Nanobody recognition of a Paracoccaceae acetyltransferase

The target was an acetyltransferase from Paracoccaceae, or possibly one domain of it: MDADGVRRIVAHGGLLPRKRRRAHVGEVVLIVHDDHVGRGYGASVLRALLDLADNWLGLRRLELEVNADNLFAIRLYERHGFVVEGTKRGDVLRAGELIDSHVMGRLRDTPQRKTVQPGETG

The starting binder was this nanobody, numbered sequentially rather than by an antibody scheme: QVQLVESGGGLVQAGGSLRLSCAASGFTIDNTIMAWYRQAPGKEREWVAAIRLSNGETRYADSVKGRFTISRDNAKNTVYLQMNSLKPEDTAVYYCNVYIFLPLGGINLYWGQGTQVTVSA

Predicted structure:
Amino acid sequence: MDADGVRRIVAHGGLLPRKRRRAHVGEVVLIVHDDHVGRGYGASVLRALLDLADNWLGLRRLELEVNADNLFAIRLYERHGFVVEGTKRGDVLRAGELIDSHVMGRLRDTPQRKTVQPGETG
Amino acid sequence: QVQLVESGGGLVQAGGSLRLSCAASGFTIDNTIMAWYRQAPGKEREWVAAIRLSNGETRYADSVKGRFTISRDNAKNTVYLQMNSLKPEDTAVYYCNVYIFLPLGGINLYWGQGTQVTVSA
């Protein structure tokens, strides 16, 4: 970005709503330009996508994939309610090395779904 | 190629008004949502207002209801934020976001560099 404010630097992300019986689900994709890695833009993009999903689309589950060695992103996702649900071994090839990916999910339950009490087997 | 150009920021005394503009280019904006976010120094970026361009549906954060109005000019692919009765706590960098609904079902987020609003006591 030029200091004079003429150019725009935009960290991009996306949301991929699913269809049919998975229509309550969306996939989160964060895209951060190389010059902005580690500068908080990822967090701002994530929050904007969560606002869209929660407030405009009413999605009940969000999911994403992240390289298992990207601890910064994983912590960011965890702070926003994502939980690691599985690991895809050797999912990504990077500089000749196989890198694992985590599948993370964020489930947004409503209080009206409370039908199982603590102490019930389940 | 999507571009967002925010303008209209500046220095204003408390009680005053500013009008921010966000011009989006590089796509047709049917089925889009545009939003304003703001970030004060040392604070997390927070949502301010949003508008669905297809039907004009608006939403506002509680902290700005009654003082700020988001509006659209679809012919110019531009969204405005009229900010009235400004308070020092409204001081922040204001960012324009656009959520573009793609024909194949995805939604892409684009994000501007922001425009500074400073409200002096």
């Amino acid at each position: 970005m030029d200091a004079d404010g003429v150019r725009r630097i935009v960290a991009h992300g996306g949301l991929l709503p699913r269809k049919r019986r998975r229509a309550h689900v969306g996939e989160v994709v964060l895209i951060v330009h190389d010059d902005h890695v580690g500068r908080g833009y990822g967090a701002s993009v994530l929050r904007a996508l969560l606002d869209l999903a929660d407030n405009w689309l009413g999605l009940r589950r969000l999911e994403l994939e992240v390289n298992a060695d990207n601890l910064f992103a994983i912590r960011l996702y965890e702070r926003h309610g994502f939980v690691v649900e599985g690991t895809k071994r050797g999912d990504v090839l990077r500089a000749g090395e196989l890198i694992d990916s985590h599948v993370m999910g964020r489930l947004r339950d409503t209080p009206q779904r409370k039908t199982v009490q603590p102490g019930e087997t389940g | 190629q999507v571009q967002l150009v925010e303008s209209g920021g500046g220095l204003v005394q408390a009680g005053g008004s500013l009008r921010l503009s966000c011009a989006a280019s590089g796509f047709t904006i049917d089925n889009t949502i545009m939003a304003w976010y703001r970030q004060a120094p040392g604070k997390e970026r927070e949502w301010v207002a949003a508008i669905r361009l297809s039907n004009g549906e608006t939403r506002y954060a509680d902290s700005v209801k009654g003082r700020f109005t988001i509006s659209r000019d679809n012919a110019k692919n531009t969204v405005y934020l009229q900010m009235n009765s400004l308070k020092p706590e409204d001081t922040a960098v204001y960012y324009c976001n656009v959520y573009i609904f793609l024909p194949l079902g995805g939604i892409n987020l684009y994000w501007g560099q922001g425009t500074q609003v400073t409200v002096s006591a």

All structures were generated by a model, and all effects on binding were predicted from those computed interfaces, not measured.

The first candidate carried G105S, at a glycine in the binder's CDR3 loop that only grazed target P17. When this serine was put into the binder, predicted affinity fell sharply. The variant could not be placed on the target with confidence, and the starting design remained the running best. So faint a contact hardly explained the loss. Glycine can adopt backbone angles that are costly for other residues, and the loop may have depended on that freedom.

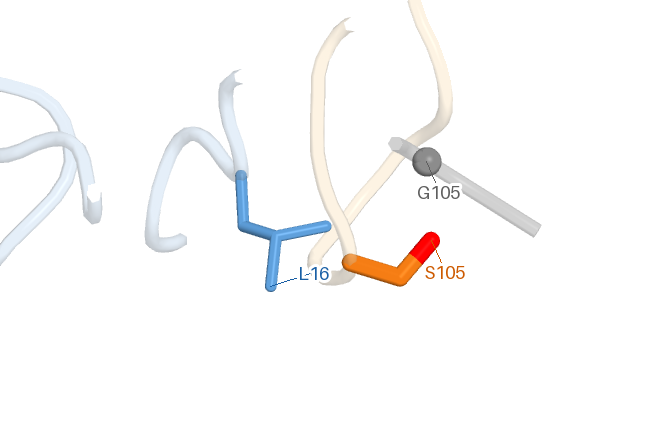
G105S near target L16, with the variant laid onto the earlier design's pose, the old residue in gray, the new side chain in orange and the target residue in blue. These views use one predicted model apiece and draw its polar contacts as dashes; the description keeps to bonds found in a majority of the models.

The mutation T32A trimmed a CDR1 threonine that had no consistent contact with the target. Assessed against the target, the variant showed a gain in predicted affinity and became the running best. The alanine made no lasting contact either, so direct interactions did not account for the gain. An indirect effect was possible, since the neighboring binder residue, I33, rested against target W56, and a smaller side chain might have let that part of the loop settle more favorably.

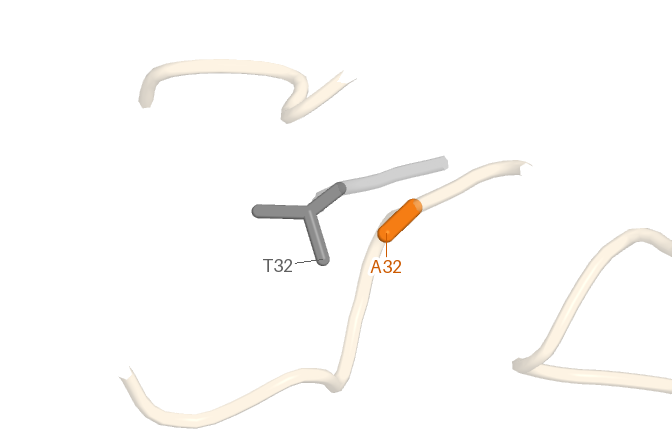
T32A in the binder, with no target residue near enough to be drawn.

With T32A in place, N97F introduced an aromatic ring at the base of CDR3, where the asparagine had just brushed target A48. Should this mutation be made, the model predicted, recognition of the target would deteriorate severely. No reliable binding arrangement emerged, and the asparagine was kept. Binder Y37, Y99, L109 and W111 already clustered around target A48 in the starting complex, so there was probably little room for another large side chain.

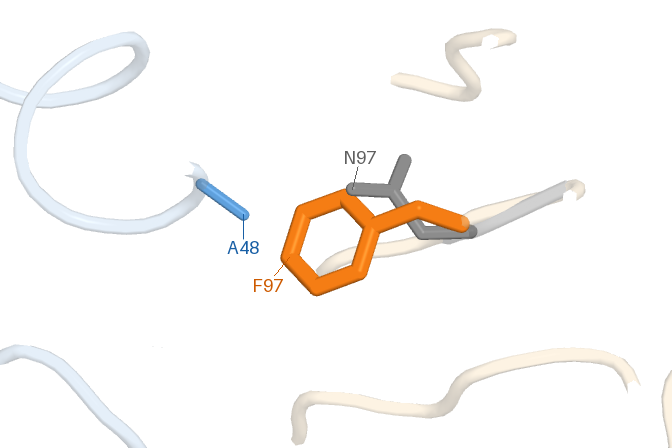
N97F beside target A48, with the variant laid onto the earlier design's pose.

Y99F removed the hydroxyl from a CDR3 tyrosine that lay against A48 and L52 on a target helix and formed a hydrogen bond to the backbone of that A48. When phenylalanine took its place, computed affinity fell, and the mutation was dropped. The ring still met target A48 and L52 and now also touched L49, but the hydrogen bond was gone. The added nonpolar contact apparently did not repay the loss of a directional bond that tied the ring to the helix.

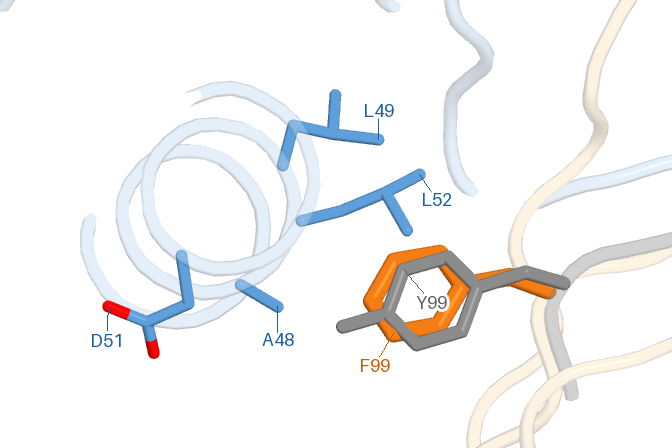
Y99F among target A48, L49, D51 and L52.

The next candidate, I33T, altered the CDR1 isoleucine that leaned on target W56. Evaluated against the target, it showed a large loss in predicted affinity and was set aside. Its position on the target was too uncertain for new contacts to be assigned. Threonine branches at the same carbon as isoleucine but is shorter and carries a hydroxyl, so it probably offered too little hydrocarbon surface to the broad indole ring of the tryptophan.

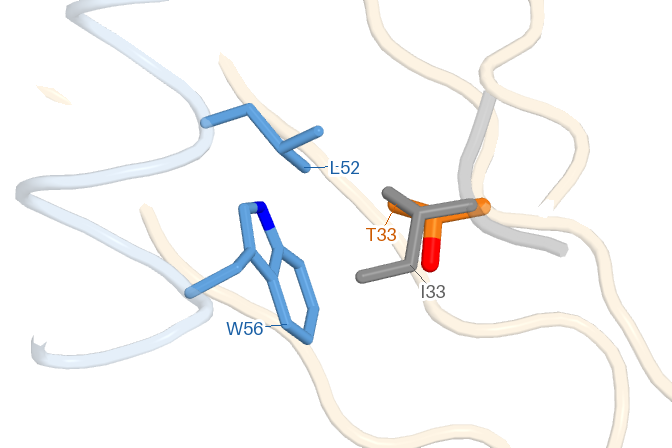
I33T with target L52 and W56.

Y99L exchanged the CDR3 tyrosine, with its hydrogen bond to target A48 and its packing against target A48 and L52, for a branched aliphatic residue. Were this exchange made, recognition was expected to deteriorate greatly. The model found no convincing complex, and the tyrosine stayed. Set beside the milder loss with phenylalanine, the result suggested that hydrophobicity alone was insufficient and that the reach and flat face of the ring mattered as well as the hydroxyl.

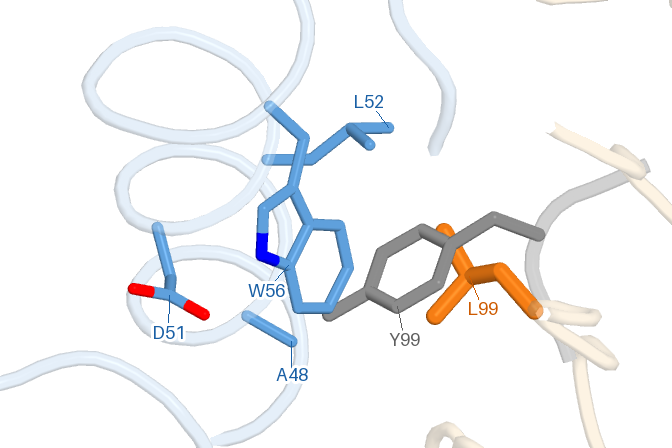
Y99L with target A48, D51, L52 and W56.

In CDR2, R52N replaced an arginine that lay against target W56 with a short, neutral amide. When the asparagine was introduced, predicted affinity rose, and T32A/R52N became the running best. Binder N52 still rested on target W56, so no new partner explained the improvement. A compact polar side chain may have kept that contact while giving up less conformational freedom than the long arginine. Removing a positive charge from a patch shared with binder R59 could also have helped.

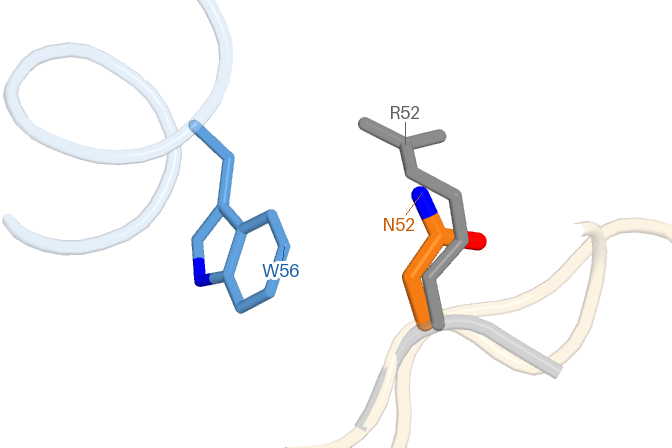
R52N next to target W56.

On this background, G105A added a single methyl group to the CDR3 glycine that skimmed target P17. The variant registered a large loss in computed affinity and was not retained. The alanine made only glancing contact with target L16, while farther along the binder, W111 lost a backbone hydrogen bond to target H12. A change at that distance suggested that the loop had shifted, disturbing the stretch of binder that ran alongside the target strand from H12 to P17.

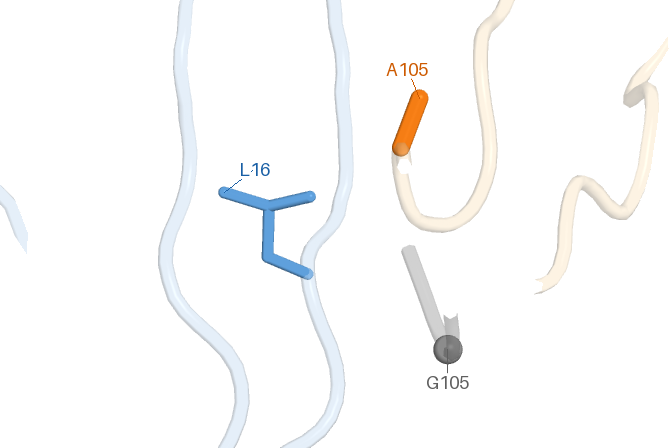
G105A near target L16, with the earlier binder laid onto the new pose.

G105Y placed a large aromatic side chain at the same glycine, at the fringe of target P17. Should tyrosine occupy this position, the prediction ran, recognition would be far poorer. The ring scarcely reached target L16, and contacts elsewhere gave way: binder N108 left target A11, binder Y110 left target V10, and binder W111 again lost its backbone hydrogen bond to target H12. The glycine was kept. Small polar, small nonpolar and bulky replacements had all fared badly, which pointed to a backbone shape that only glycine readily supported.

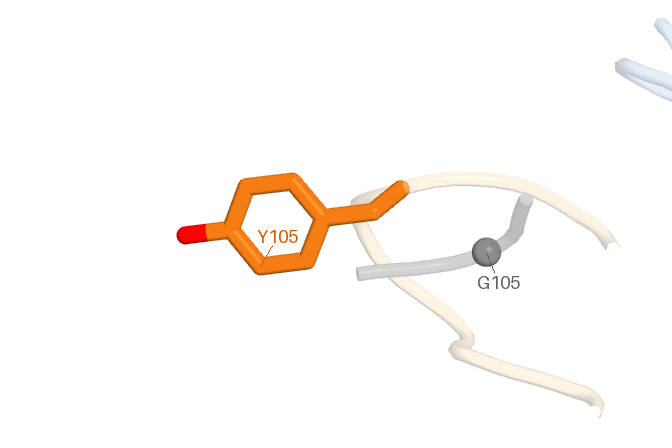
G105Y in the binder, with no target residue close enough to appear.

The candidate Y99D put a carboxylate in place of the CDR3 tyrosine ring that covered target A48 and L52 and bonded to the helix backbone. With aspartate in the binder, modelled affinity dropped steeply. No dependable pose was obtained, and the running best was unchanged. Aspartate is much shorter than tyrosine and, when ionized, cannot donate a hydrogen bond from its side chain. It probably forfeited both the packing and the bond while bringing a negative charge close to target D51.

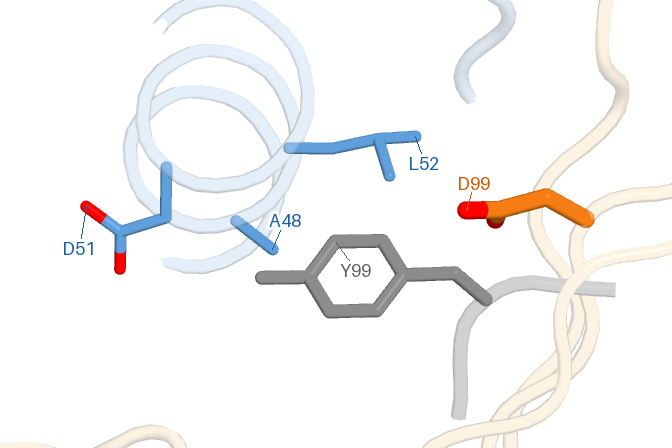
Y99D with target A48, D51 and L52.

Y110D made the same substitution at the end of CDR3, where the tyrosine of the running best lay across V10 and A11 in a target loop. Judged against the target, this variant showed a heavy loss in predicted affinity and was discarded. The model could not settle on a bound arrangement. Valine and alanine side chains offer nothing to compensate a charge withdrawn from water, so a broad ring likely suited this patch far better than a small acid.

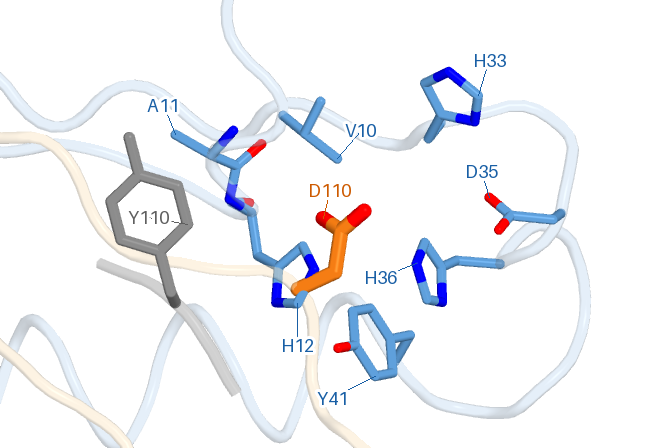
Y110D laid onto the earlier design's pose, with nearby target residues including V10, A11, H12 and Y41.

N52M returned to CDR2, replacing the asparagine that touched target W56 with a longer, nonpolar side chain. Were methionine installed, recognition was predicted to weaken, so the asparagine was carried forward. Binder M52 still met target W56, while binder W111 traded its packing against target H12 for contact with target S44, hinting at a small shift of the nanobody. Both arginine and methionine had fared worse than asparagine, which suggested that a compact side chain mattered here and that removing the charge was not the whole explanation.

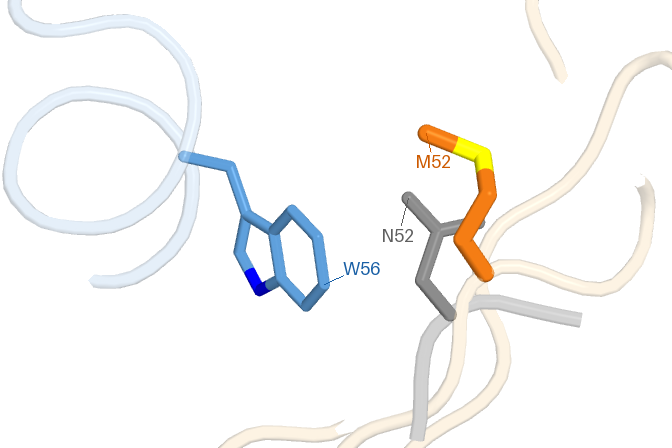
N52M beside target W56.

R59N shortened another CDR2 arginine, one that both lay along target W56 and donated a hydrogen bond to the backbone of target N55. When this mutation entered the binder, predicted affinity fell a long way, and the arginine was retained. The asparagine kept contact with target W56 but made no hydrogen bond to target N55, probably for lack of reach. The same substitution had thus gone opposite ways at binder positions 52 and 59, plausibly because only the latter arginine used its length to form a hydrogen bond with the target.

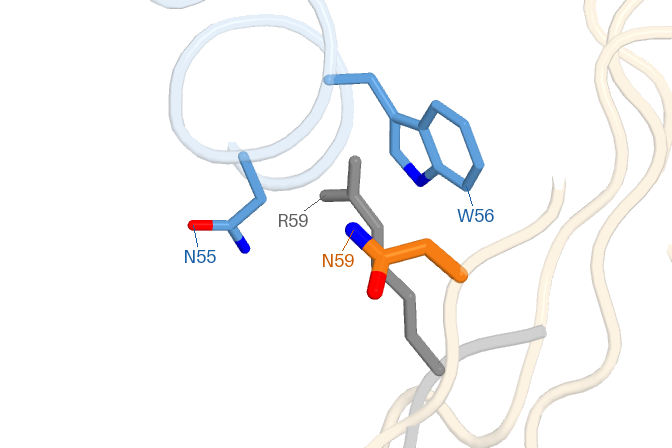
R59N with target N55 and W56.

The mutation N108M changed a CDR3 asparagine that sat against target A11. Weighed against the running best, the variant showed essentially no change in predicted affinity, and it was not adopted. The methionine no longer rested on target A11 and only brushed target G13 and G14. The side chain at this position seemed to contribute little, perhaps because its binder neighbors I107 and L109 held the segment in place through their backbone hydrogen bonds.

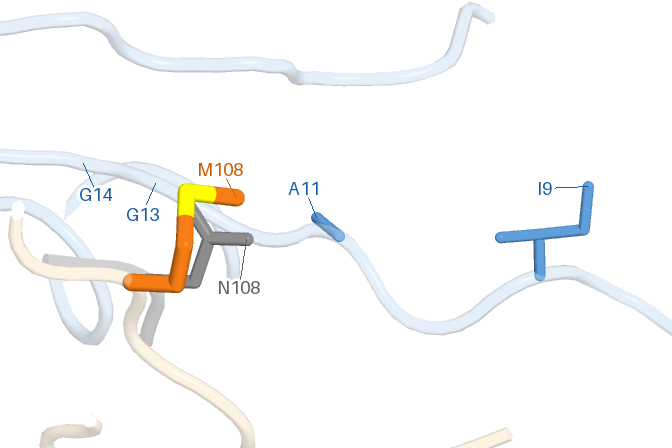
N108M among target I9, A11, G13 and G14.

L109P altered a CDR3 leucine whose backbone formed hydrogen bonds with the backbone of target H12 and G13, and whose side chain nestled among target V45, A48 and L49. Should proline be placed there, recognition was expected to deteriorate drastically. No trustworthy complex was produced, and the leucine stayed. Proline lacks an amide hydrogen and restricts the backbone, so it probably broke the pairing with the target strand, and its compact ring could hardly replace the leucine against the helix.

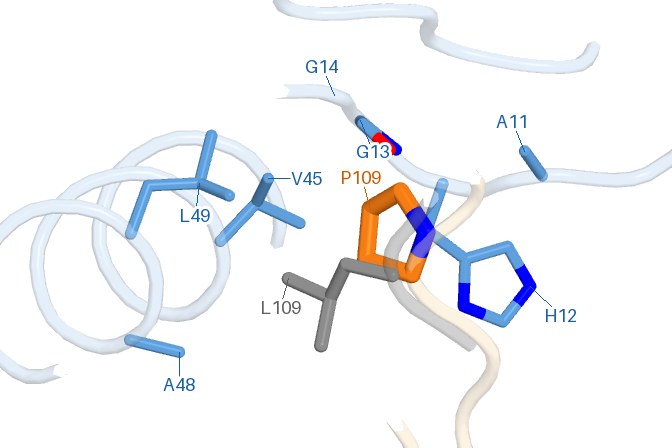
L109P laid onto the earlier design's pose, with target A11 to G14, V45, A48 and L49.

The best design overall was T32A/R52N, with this sequence: QVQLVESGGGLVQAGGSLRLSCAASGFTIDNAIMAWYRQAPGKEREWVAAINLSNGETRYADSVKGRFTISRDNAKNTVYLQMNSLKPEDTAVYYCNVYIFLPLGGINLYWGQGTQVTVSA

Its predicted binding was far better than that of the starting nanobody, although the modelled interface was only moderately confident.

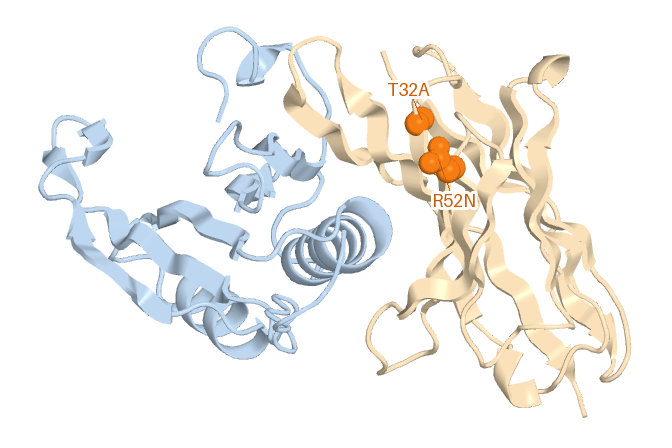
The whole final complex, with the target in pale blue, the binder in pale orange and the side chains changed by T32A/R52N as orange spheres.

For this target, the predictions favored a binder that engaged a strand, a helix face and a tryptophan together. Along the strand, binder I107 and L109 paired their backbones with target L15, H12 and G13 while supplying aliphatic packing. That arrangement fared best with glycine at binder position 105 and with the ring of binder Y110 over target V10 and A11, whereas binder position 108 tolerated methionine. On the helix, binder position 99 called for tyrosine, with both its ring and its hydroxyl. The modelled framework added a hydrogen bond from binder Y37 to target D51 and a salt bridge from binder E44 to target R47, though neither was tested by mutation.

Around target W56, the predictions favored a binder with a hydrophobic isoleucine at 33, a compact asparagine at 52 and an arginine at 59 long enough to reach the backbone of target N55, with alanine preferred to threonine at the noncontacting position 32. They argued against bulk at binder position 97, a side chain at 105, proline at 109, a long side chain at 52, shorter polar replacements at 33 or 59, and an acid in place of the tyrosine at 99 or 110.